A lone histidine stood on a helix at the edge of a leucine-rich patch, the site on the Solirubrobacterales bacterium anti-sigma factor antagonist that this nanobody was modelled against. Nothing was measured: all structures were predicted, and each effect came from comparing their computed interface scores.

Target sequence: MQSNFAVETHITGGVVRLALSGELDLVSTPALERAMDELTPEVELIIIDLRAVEFMDSTGLHGVLRAQQRAHDSSQRFALIRGGDQVQRLFELTGVAEGLTIVDSPGELVEAHGTSWRQAETET

Starting nanobody: QVQLQESGGGLVQAGGSLRLSCAASGTTFSIFLSGWYRQAPGKEREFVATIFSDGITNYADSVKGRFTISRDNAKNTVYLQMNSLKPEDTAVYYCAVFVVTGSRRRTLKPYWGQGTQVTVSS

Co-folded model of the target and the binder:
Amino acid sequence: MQSNFAVETHITGGVVRLALSGELDLVSTPALERAMDELTPEVELIIIDLRAVEFMDSTGLHGVLRAQQRAHDSSQRFALIRGGDQVQRLFELTGVAEGLTIVDSPGELVEAHGTSWRQAETET
Amino acid sequence: QVQLQESGGGLVQAGGSLRLSCAASGTTFSIFLSGWYRQAPGKEREFVATIFSDGITNYADSVKGRFTISRDNAKNTVYLQMNSLKPEDTAVYYCAVFVVTGSRRRTLKPYWGQGTQVTVSS
Repeated sequence: MQSNFAVETHITGGVVRLALSGELDLVSTPALERAMDELTPEVELIIIDLRAVEFMDSTGLHGVLRAQQRAHDSSQRFALIRGGDQVQRLFELTGVAEGLTIVDSPGELVEAHGTSWRQAETET
Repeated sequence: QVQLQESGGGLVQAGGSLRLSCAASGTTFSIFLSGWYRQAPGKEREFVATIFSDGITNYADSVKGRFTISRDNAKNTVYLQMNSLKPEDTAVYYCAVFVVTGSRRRTLKPYWGQGTQVTVSS
């Protein structure tokens, strides 16, 4: 049995990007939850970067939804960077895309509340 | 196997209400979510509302505040309460349930109802 799942944490100001890679499933979802547990209250925007996620099942989906709820309960903003076709089809089929902020790239996270790590570098 | 029986569609004037029901039979305890989808003539099927086994709900922006999804676990039935109906809500409404399959990869297998027509006249 071999796992290839990883979470890489990237912090810029009040913005944290959790870059996920591999398969998000029953075995690996706890790693996402541990990464969320390690975030401090000063975080203003949490970005789950799904670009390197190769597969997501129902357990992984539920883990993403719990992370969103947790962020909202803490008055933290929550966004996703769009994953591949399999992940996208899962989000569309279940309808969760309508309740999530999903963008195609980090540069699209230009919002009044806070700045993405890329947006903060370009605005005064 | 899961069989779905939809009911509650019909003709209603704009501003009116309908309640759709979808009773599931043959199911186990493995239903992950249930939902309603709709297809208007000449358009692709679109998401309307879903409800997860833990109670999380999701709505299309076009129906938020007007439609409410709910379930009765004792009857294995999911409902869509549709209020303040508009002509653009006219469509065939499909119920779906999604059952978890597999042991390591817990994937979703959809089961679809036959659809029920909702027609909203102006």

Numbering ran sequentially along each chain, without an antibody scheme, and residues not marked as the target's belong to the binder. The histidine, target H62, initially met F32 of CDR1 and D54 of CDR2. Nearby, F52 lay against target L61, L65 and V96, while CDR3 reached target E23, F55, D57 and S58. Each mutant was built on the running best and compared with it.

## Mutant 1: L33F and R106N

L33 in CDR1 had rested against target T94, and R106 in CDR3 had hydrogen-bonded through its backbone to target D57 and S58. The mutant came out behind in the prediction and was dropped. F33 still met target T94, but N106 merely lay against target D57, and D54 lost its packing with target H62. Either disturbance could have been responsible.

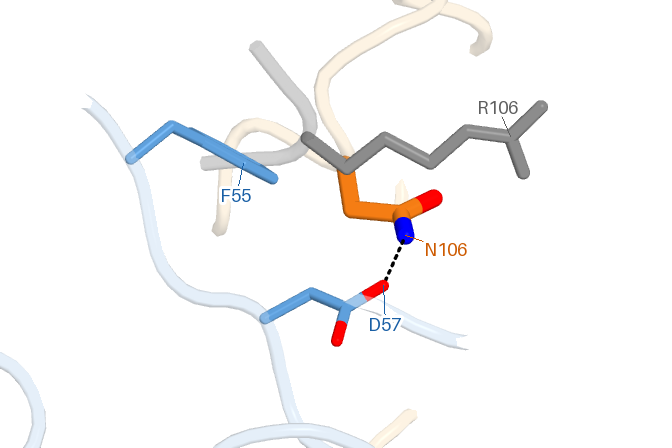
R106N beside target F55 and D57, with the old binder overlaid on the new pose, the old side chain gray, the new one orange and target residues blue. Dashes in these pictures mark polar contacts in a single prediction; the text goes by what most predictions agree on, which may be fewer bonds.

## Mutant 2: T50D and F52M

In CDR2, T50 had hydrogen-bonded to the backbone of target T94, and F52 had covered target L61, L65 and V96. Together the replacements were predicted to weaken binding greatly. No reliable placement of the nanobody emerged. A carboxylate would be costly to bury against this greasy patch, and methionine lacks the ring's broad face, but the two effects could not be separated.

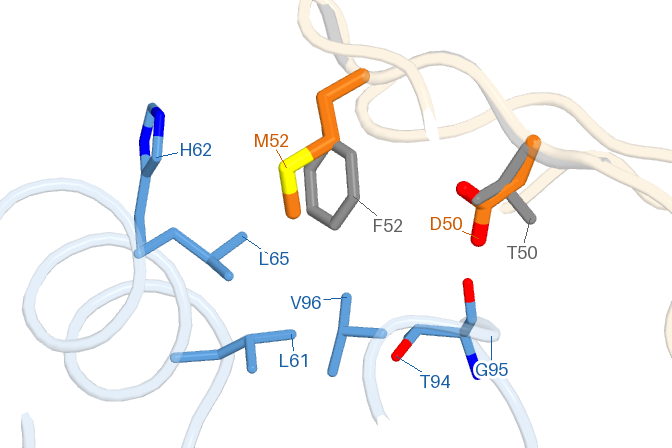
T50D and F52M, overlaid on the earlier pose, near target L61, L65, T94 and V96.

## Mutant 3: T50H

Histidine replaced the small threonine that had bonded to the main chain of target T94. The result was inferior by the score. H50 kept that hydrogen bond and added contact with target V96, so the contacts did not explain the loss. Perhaps a bulky polar ring was a poor match for the nonpolar surroundings.

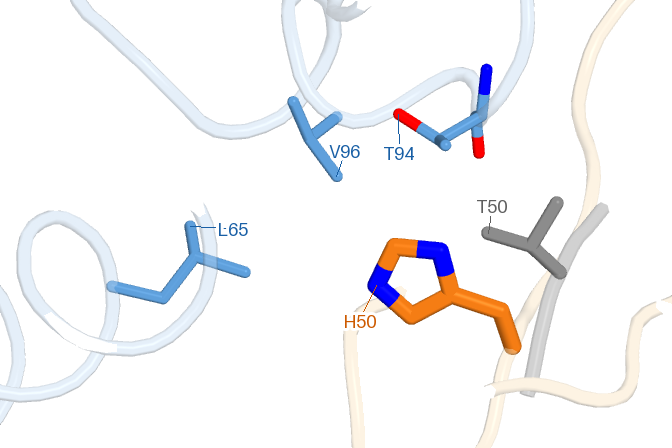
T50H with target L65, T94 and V96.

## Mutant 4: R104N and R106F

Of these CDR3 arginines, R104 had only grazed target M1, D25 and D57, whereas R106 had made backbone bonds to target D57 and S58. The prediction put the mutant far behind, with no trustworthy arrangement of the complex. Removing two positive charges beside acidic target loops may have contributed, as may a change in the shape of CDR3.

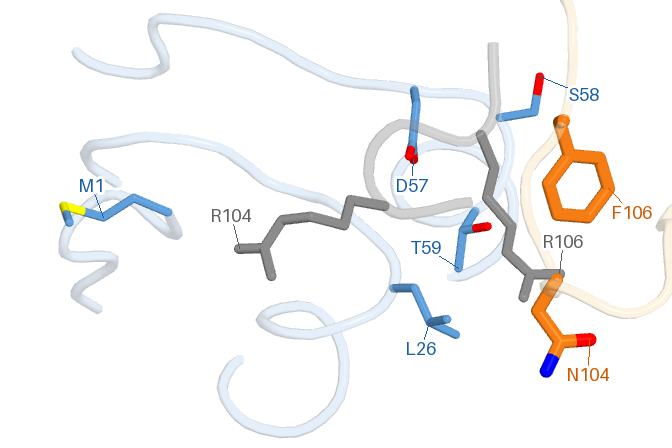
R104N and R106F near target M1, L26, D57, S58 and T59.

## Mutant 5: R106K

Lysine took the place of the arginine whose main chain had held target D57 and S58. Predicted binding was essentially unchanged, and R106 stayed. K106 made the same backbone bonds, while T50 and N58 gained contacts around target V96 and G99. Those backbone bonds apparently did not require arginine's guanidinium group.

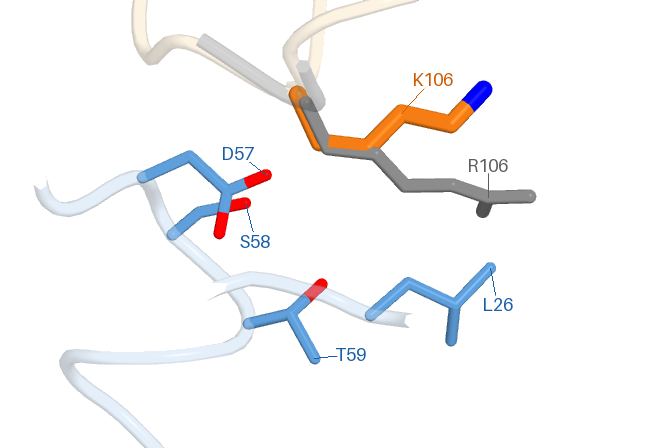
R106K alongside target L26, D57, S58 and T59.

## Mutant 6: D54Y

D54 in CDR2, which had both hydrogen-bonded to and leaned on target H62, became tyrosine. By the score, the mutant was far inferior. The model could no longer place the binder with confidence. A short carboxylate is a natural partner for a histidine's ring NH, and the large neutral phenol probably could not reproduce that geometry.

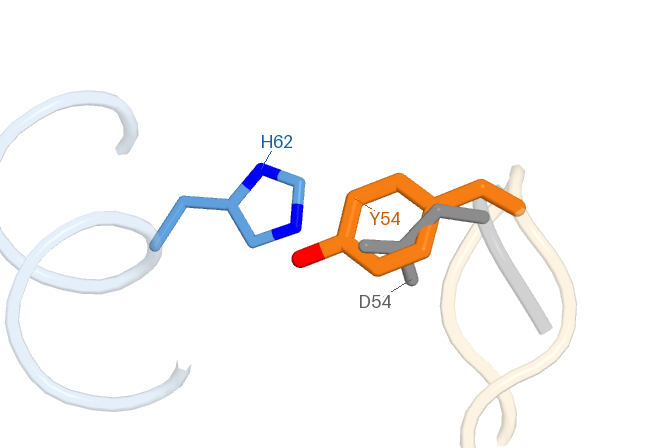
D54Y beside target H62, overlaid on the earlier pose.

## Mutant 7: F52R and L108K

Positive charges replaced F52, which had lain on target L61, L65 and V96, and CDR3's L108, which had touched target S58. A large weakening of binding was predicted, and the docking became uncertain. Arginine against a hydrophobic patch was a plausible cause, although the lysine could have shared the blame.

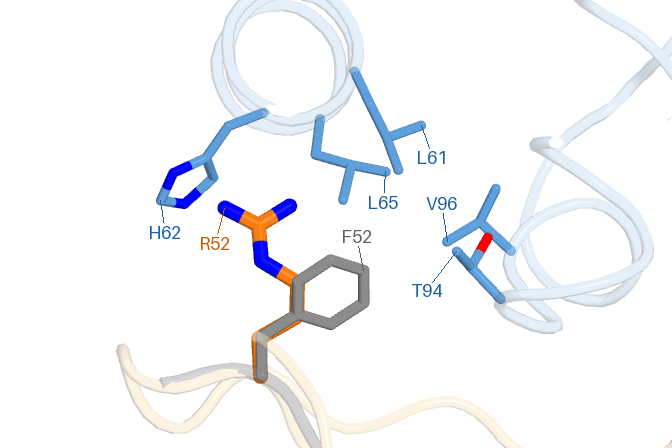
F52R, overlaid on the earlier pose, among target L61, H62, L65, T94 and V96.

## Mutant 8: L33Y

Tyrosine replaced the CDR1 leucine next to target T94. This mutant came out behind the running best, still the starting design, in the prediction. Y33 reached both target T94 and V96, but D54 lost its packing against target H62, as it had in the mutant carrying L33F. The added ring may have nudged CDR2 out of its fit around the histidine.

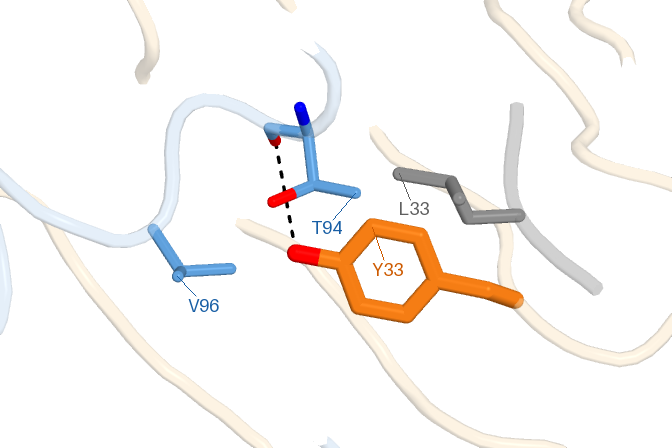
L33Y with target T94 and V96.

## Mutant 9: T50I and S103Y

T50 had offered its hydroxyl to the backbone of target T94, while S103 in CDR3 had no lasting partner. The pair was predicted to strengthen binding and became the running best. I50 gave up the hydrogen bond and settled against target V96. Around it, I56 met target Q69 and N58 bonded to the backbone of target V96. Because Y103 made no consistent contact, a better hydrophobic match at position 50 seemed the likelier explanation, though it was not tested alone.

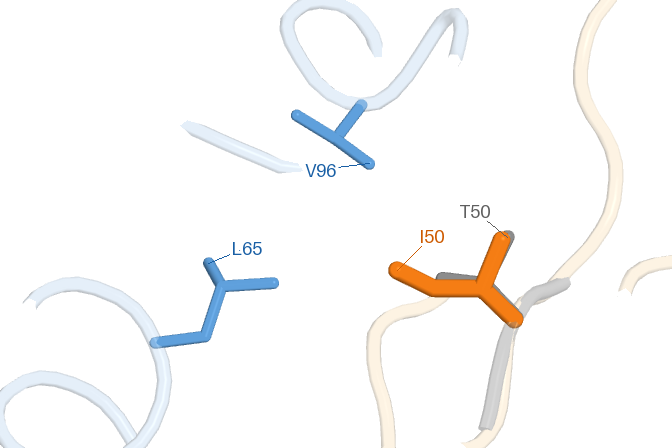
T50I near target L65 and V96, with the old binder overlaid on the new pose.

## Mutant 10: N58E and L108P

N58 in CDR2 had touched target L65 and G99 and hydrogen-bonded to target Q68 and the backbone of target V96. L108 had rested on target S58. The mutant fell far behind in the prediction, which gave no dependable binding mode. Glutamate cannot donate hydrogen bonds as an amide does, and proline restricts a loop's backbone, so either could have upset the fit.

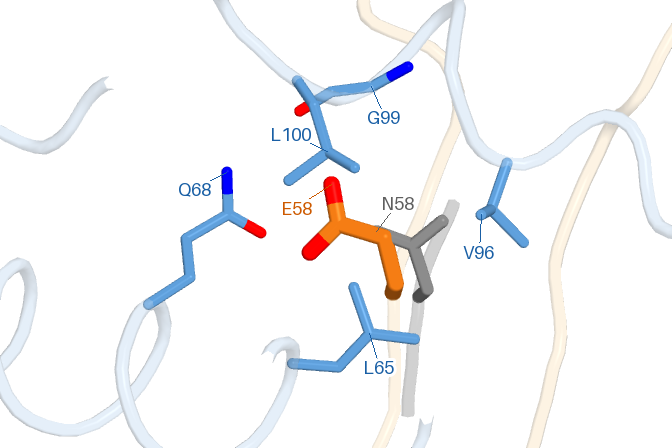
N58E among target L65, Q68, V96, G99 and L100.

## Mutant 11: D54S

The aspartate paired with target H62 was shortened to serine. This was predicted to weaken binding sharply. The nanobody shifted, leaving S54 only brushing target S58. Although I56 moved from target Q69 to target H62, F32 lost that histidine and framework F47 lost target E98. With both a small and a large replacement faring badly, the aspartate's bond seemed to help position the whole binder.

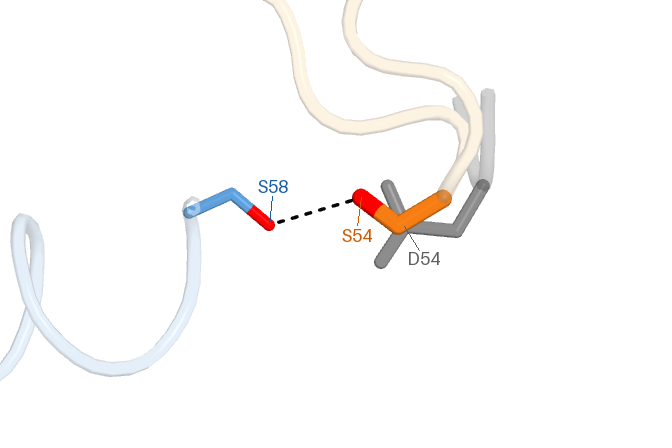
D54S and target S58, with the old binder overlaid on the new pose.

## Mutant 12: F32Y and F98Y

Two rings each gained a hydroxyl: F32 had lain against target S58 and H62, and F98 in CDR3 against target L93 and T94. The mutant was about level by the score, and neither replacement was kept. Y32 added a hydrogen bond to target H62, and Y98 one to the backbone of target L93. These bonds may only have repaid the cost of taking the hydroxyls out of water.

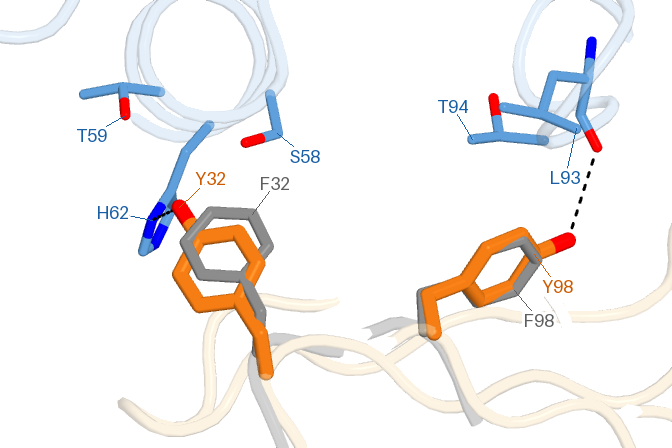
F32Y and F98Y with target S58, H62, L93 and T94.

## Mutant 13: F32W

The CDR1 phenylalanine spanning target S58 and H62 was enlarged to tryptophan. It came out ahead in the prediction, and W32 joined the running best. The indole stayed against target H62 and hydrogen-bonded to target S58, while I56 traded target Q69 for target H62. Tryptophan probably suited this spot by combining a broad ring for the histidine with an NH donor for the serine.

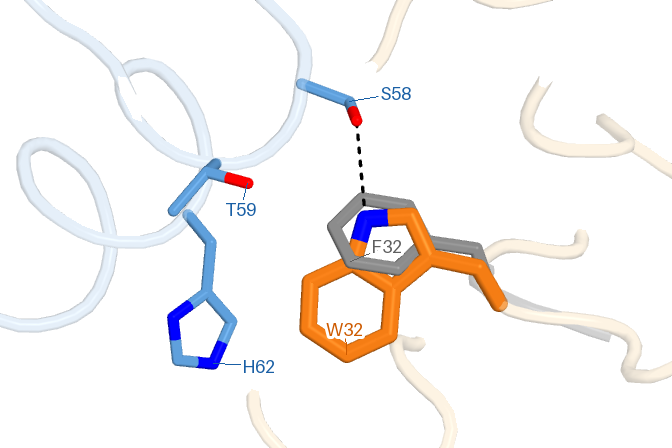
F32W beside target S58, T59 and H62.

## Mutant 14: D54Q

Glutamine, longer and uncharged, replaced the aspartate bonded to target H62. The mutant proved far inferior by the score, and its position on the target was unresolved. As with tyrosine and serine, the ability to hydrogen-bond was not enough, suggesting that aspartate's charge, its reach or both mattered.

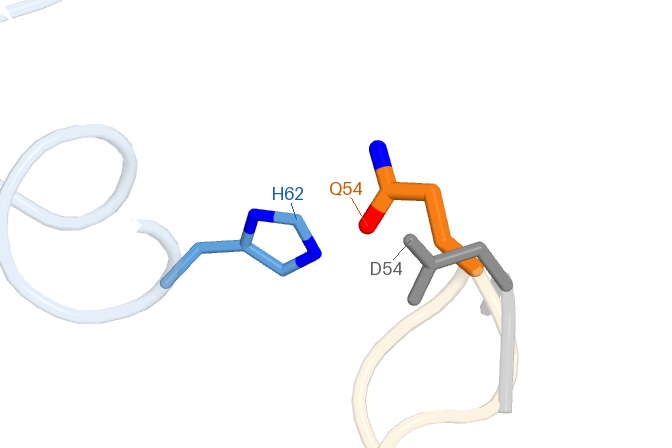
D54Q next to target H62, overlaid on the earlier pose.

## Mutant 15: R104E and R106N

In the running best, R104 had formed a salt bridge with target D25 and touched target V27, and R106 had kept its backbone bonds to target D57 and S58. The prediction hardly moved, and the arginines were retained. E104 found no stable partner, and N106 lay against target F55 and Q86 instead. New contacts of W32 with target T59 and L108 with target L93 may have compensated. In this setting, neither arginine appeared indispensable.

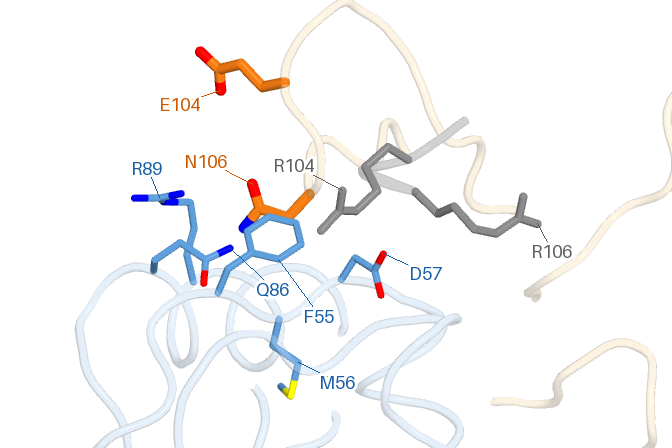
R104E and R106N near target F55, D57, Q86 and R89, with the old binder overlaid on the new pose.

## Mutant 16: R104H and L108P

R104 had engaged target D25 and V27, and L108 had sat against target S58. Replacing both was predicted to weaken binding substantially. H104 touched target D25 without a salt bridge, and P108 met target S58, L90 and L93. However, W32 lost its bond to target S58 and its contact with target H62, and F52 left target L61. Since losing the salt bridge had been tolerated before, suspicion fell on the proline, though it was never isolated.

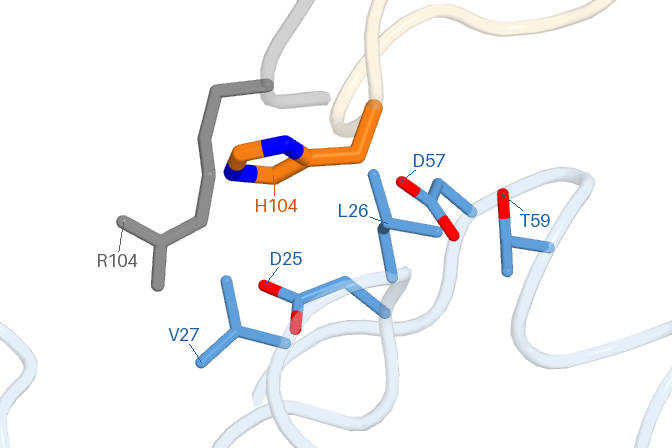
R104H with target D25, L26, V27, D57 and T59.

## Mutant 17: L33W and R104L

L33 had by now only skimmed target T94, while R104 had held target D25 and V27. The mutant roughly tied with the running best in the prediction and was not carried forward. L104 made only glancing contacts. W33 reached target S58, L61 and H62, as W32 lost its hold on target S58 and H62 and F52 lost target L61. The new ring seemed to take over its neighbours' surface with little net gain.

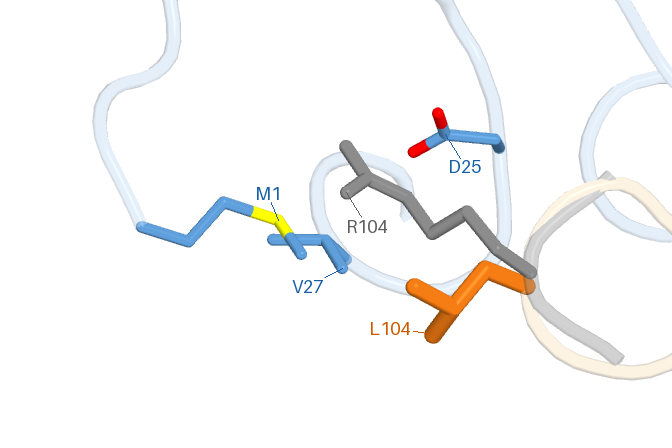
R104L near target M1, D25 and V27.

## Mutant 18: Y59H and Y103S

Y59 in CDR2 had lightly brushed target E98 and G99. Y103, here returned to its original serine, had lacked a regular partner. The mutant was superior by the score and became the running best. H59 remained just as peripheral, S103 grazed target L26, and F52 lost contact with target L65. These contacts did not account for the gain, and neither replacement could be credited alone.

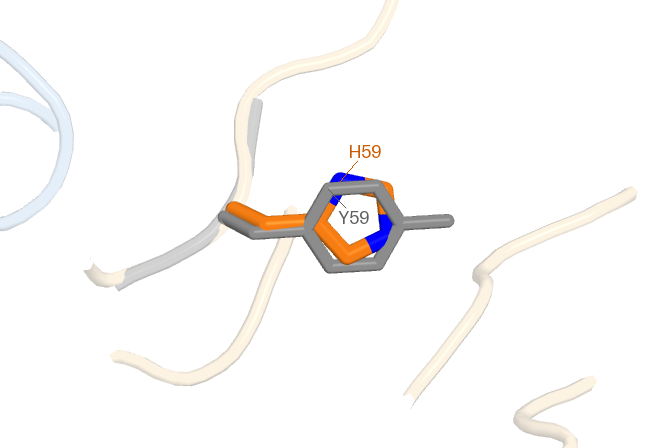
Y59H, with no target residue close enough to be drawn.

## The overall best and what the target favored

The overall best carried F32W, T50I and Y59H. It came out far ahead of the starting design in the prediction, with a confidently modelled interface.

Final nanobody: QVQLQESGGGLVQAGGSLRLSCAASGTTFSIWLSGWYRQAPGKEREFVAIIFSDGITNHADSVKGRFTISRDNAKNTVYLQMNSLKPEDTAVYYCAVFVVTGSRRRTLKPYWGQGTQVTVSS

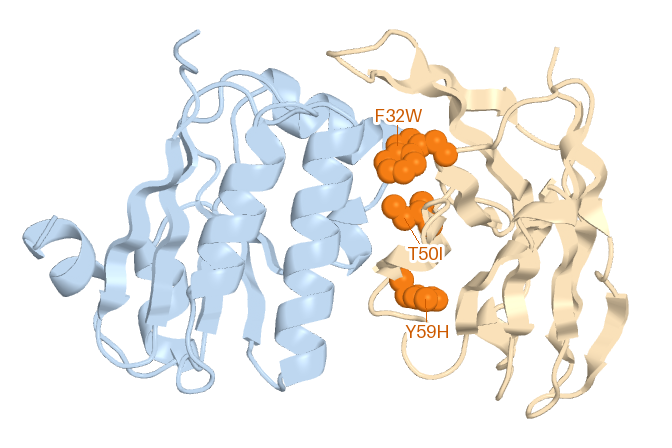
The whole final complex, with the target pale blue, the binder pale orange and the side chains of F32W, T50I and Y59H as orange spheres.

The predictions favored a binder that enclosed target H62, with a short carboxylate at position 54 and an aromatic ring at 32, preferably a tryptophan that also bonded to target S58. Over target L61, L65 and V96, they favored nonpolar side chains: I50, F52 and I56. The evidence for I50 and F52 came from paired replacements, and I56 was never varied. At the rim, the amide-bearing N58 bonded to target Q68 and the backbone of target G99, while the unvaried framework aromatics Y37 and F47 covered the stretch from target T94 to E98.

In CDR3, the best model kept F98 on target L93 and T94, L108 on target S58, and R105 in a salt bridge with target E23. Position 106 worked largely through its backbone and accepted lysine, and the salt bridge from R104 appeared optional.

The clearest thing to avoid was replacing D54. The predictions also disfavored histidine at 50 and tyrosine at 33, along with double mutants that put charge at 50, 52 or 58, phenylalanine at 33 or 106, or lysine or proline at 108. Extra contacts and hydrogen bonds did not by themselves improve predicted binding, particularly when neighbouring residues lost theirs.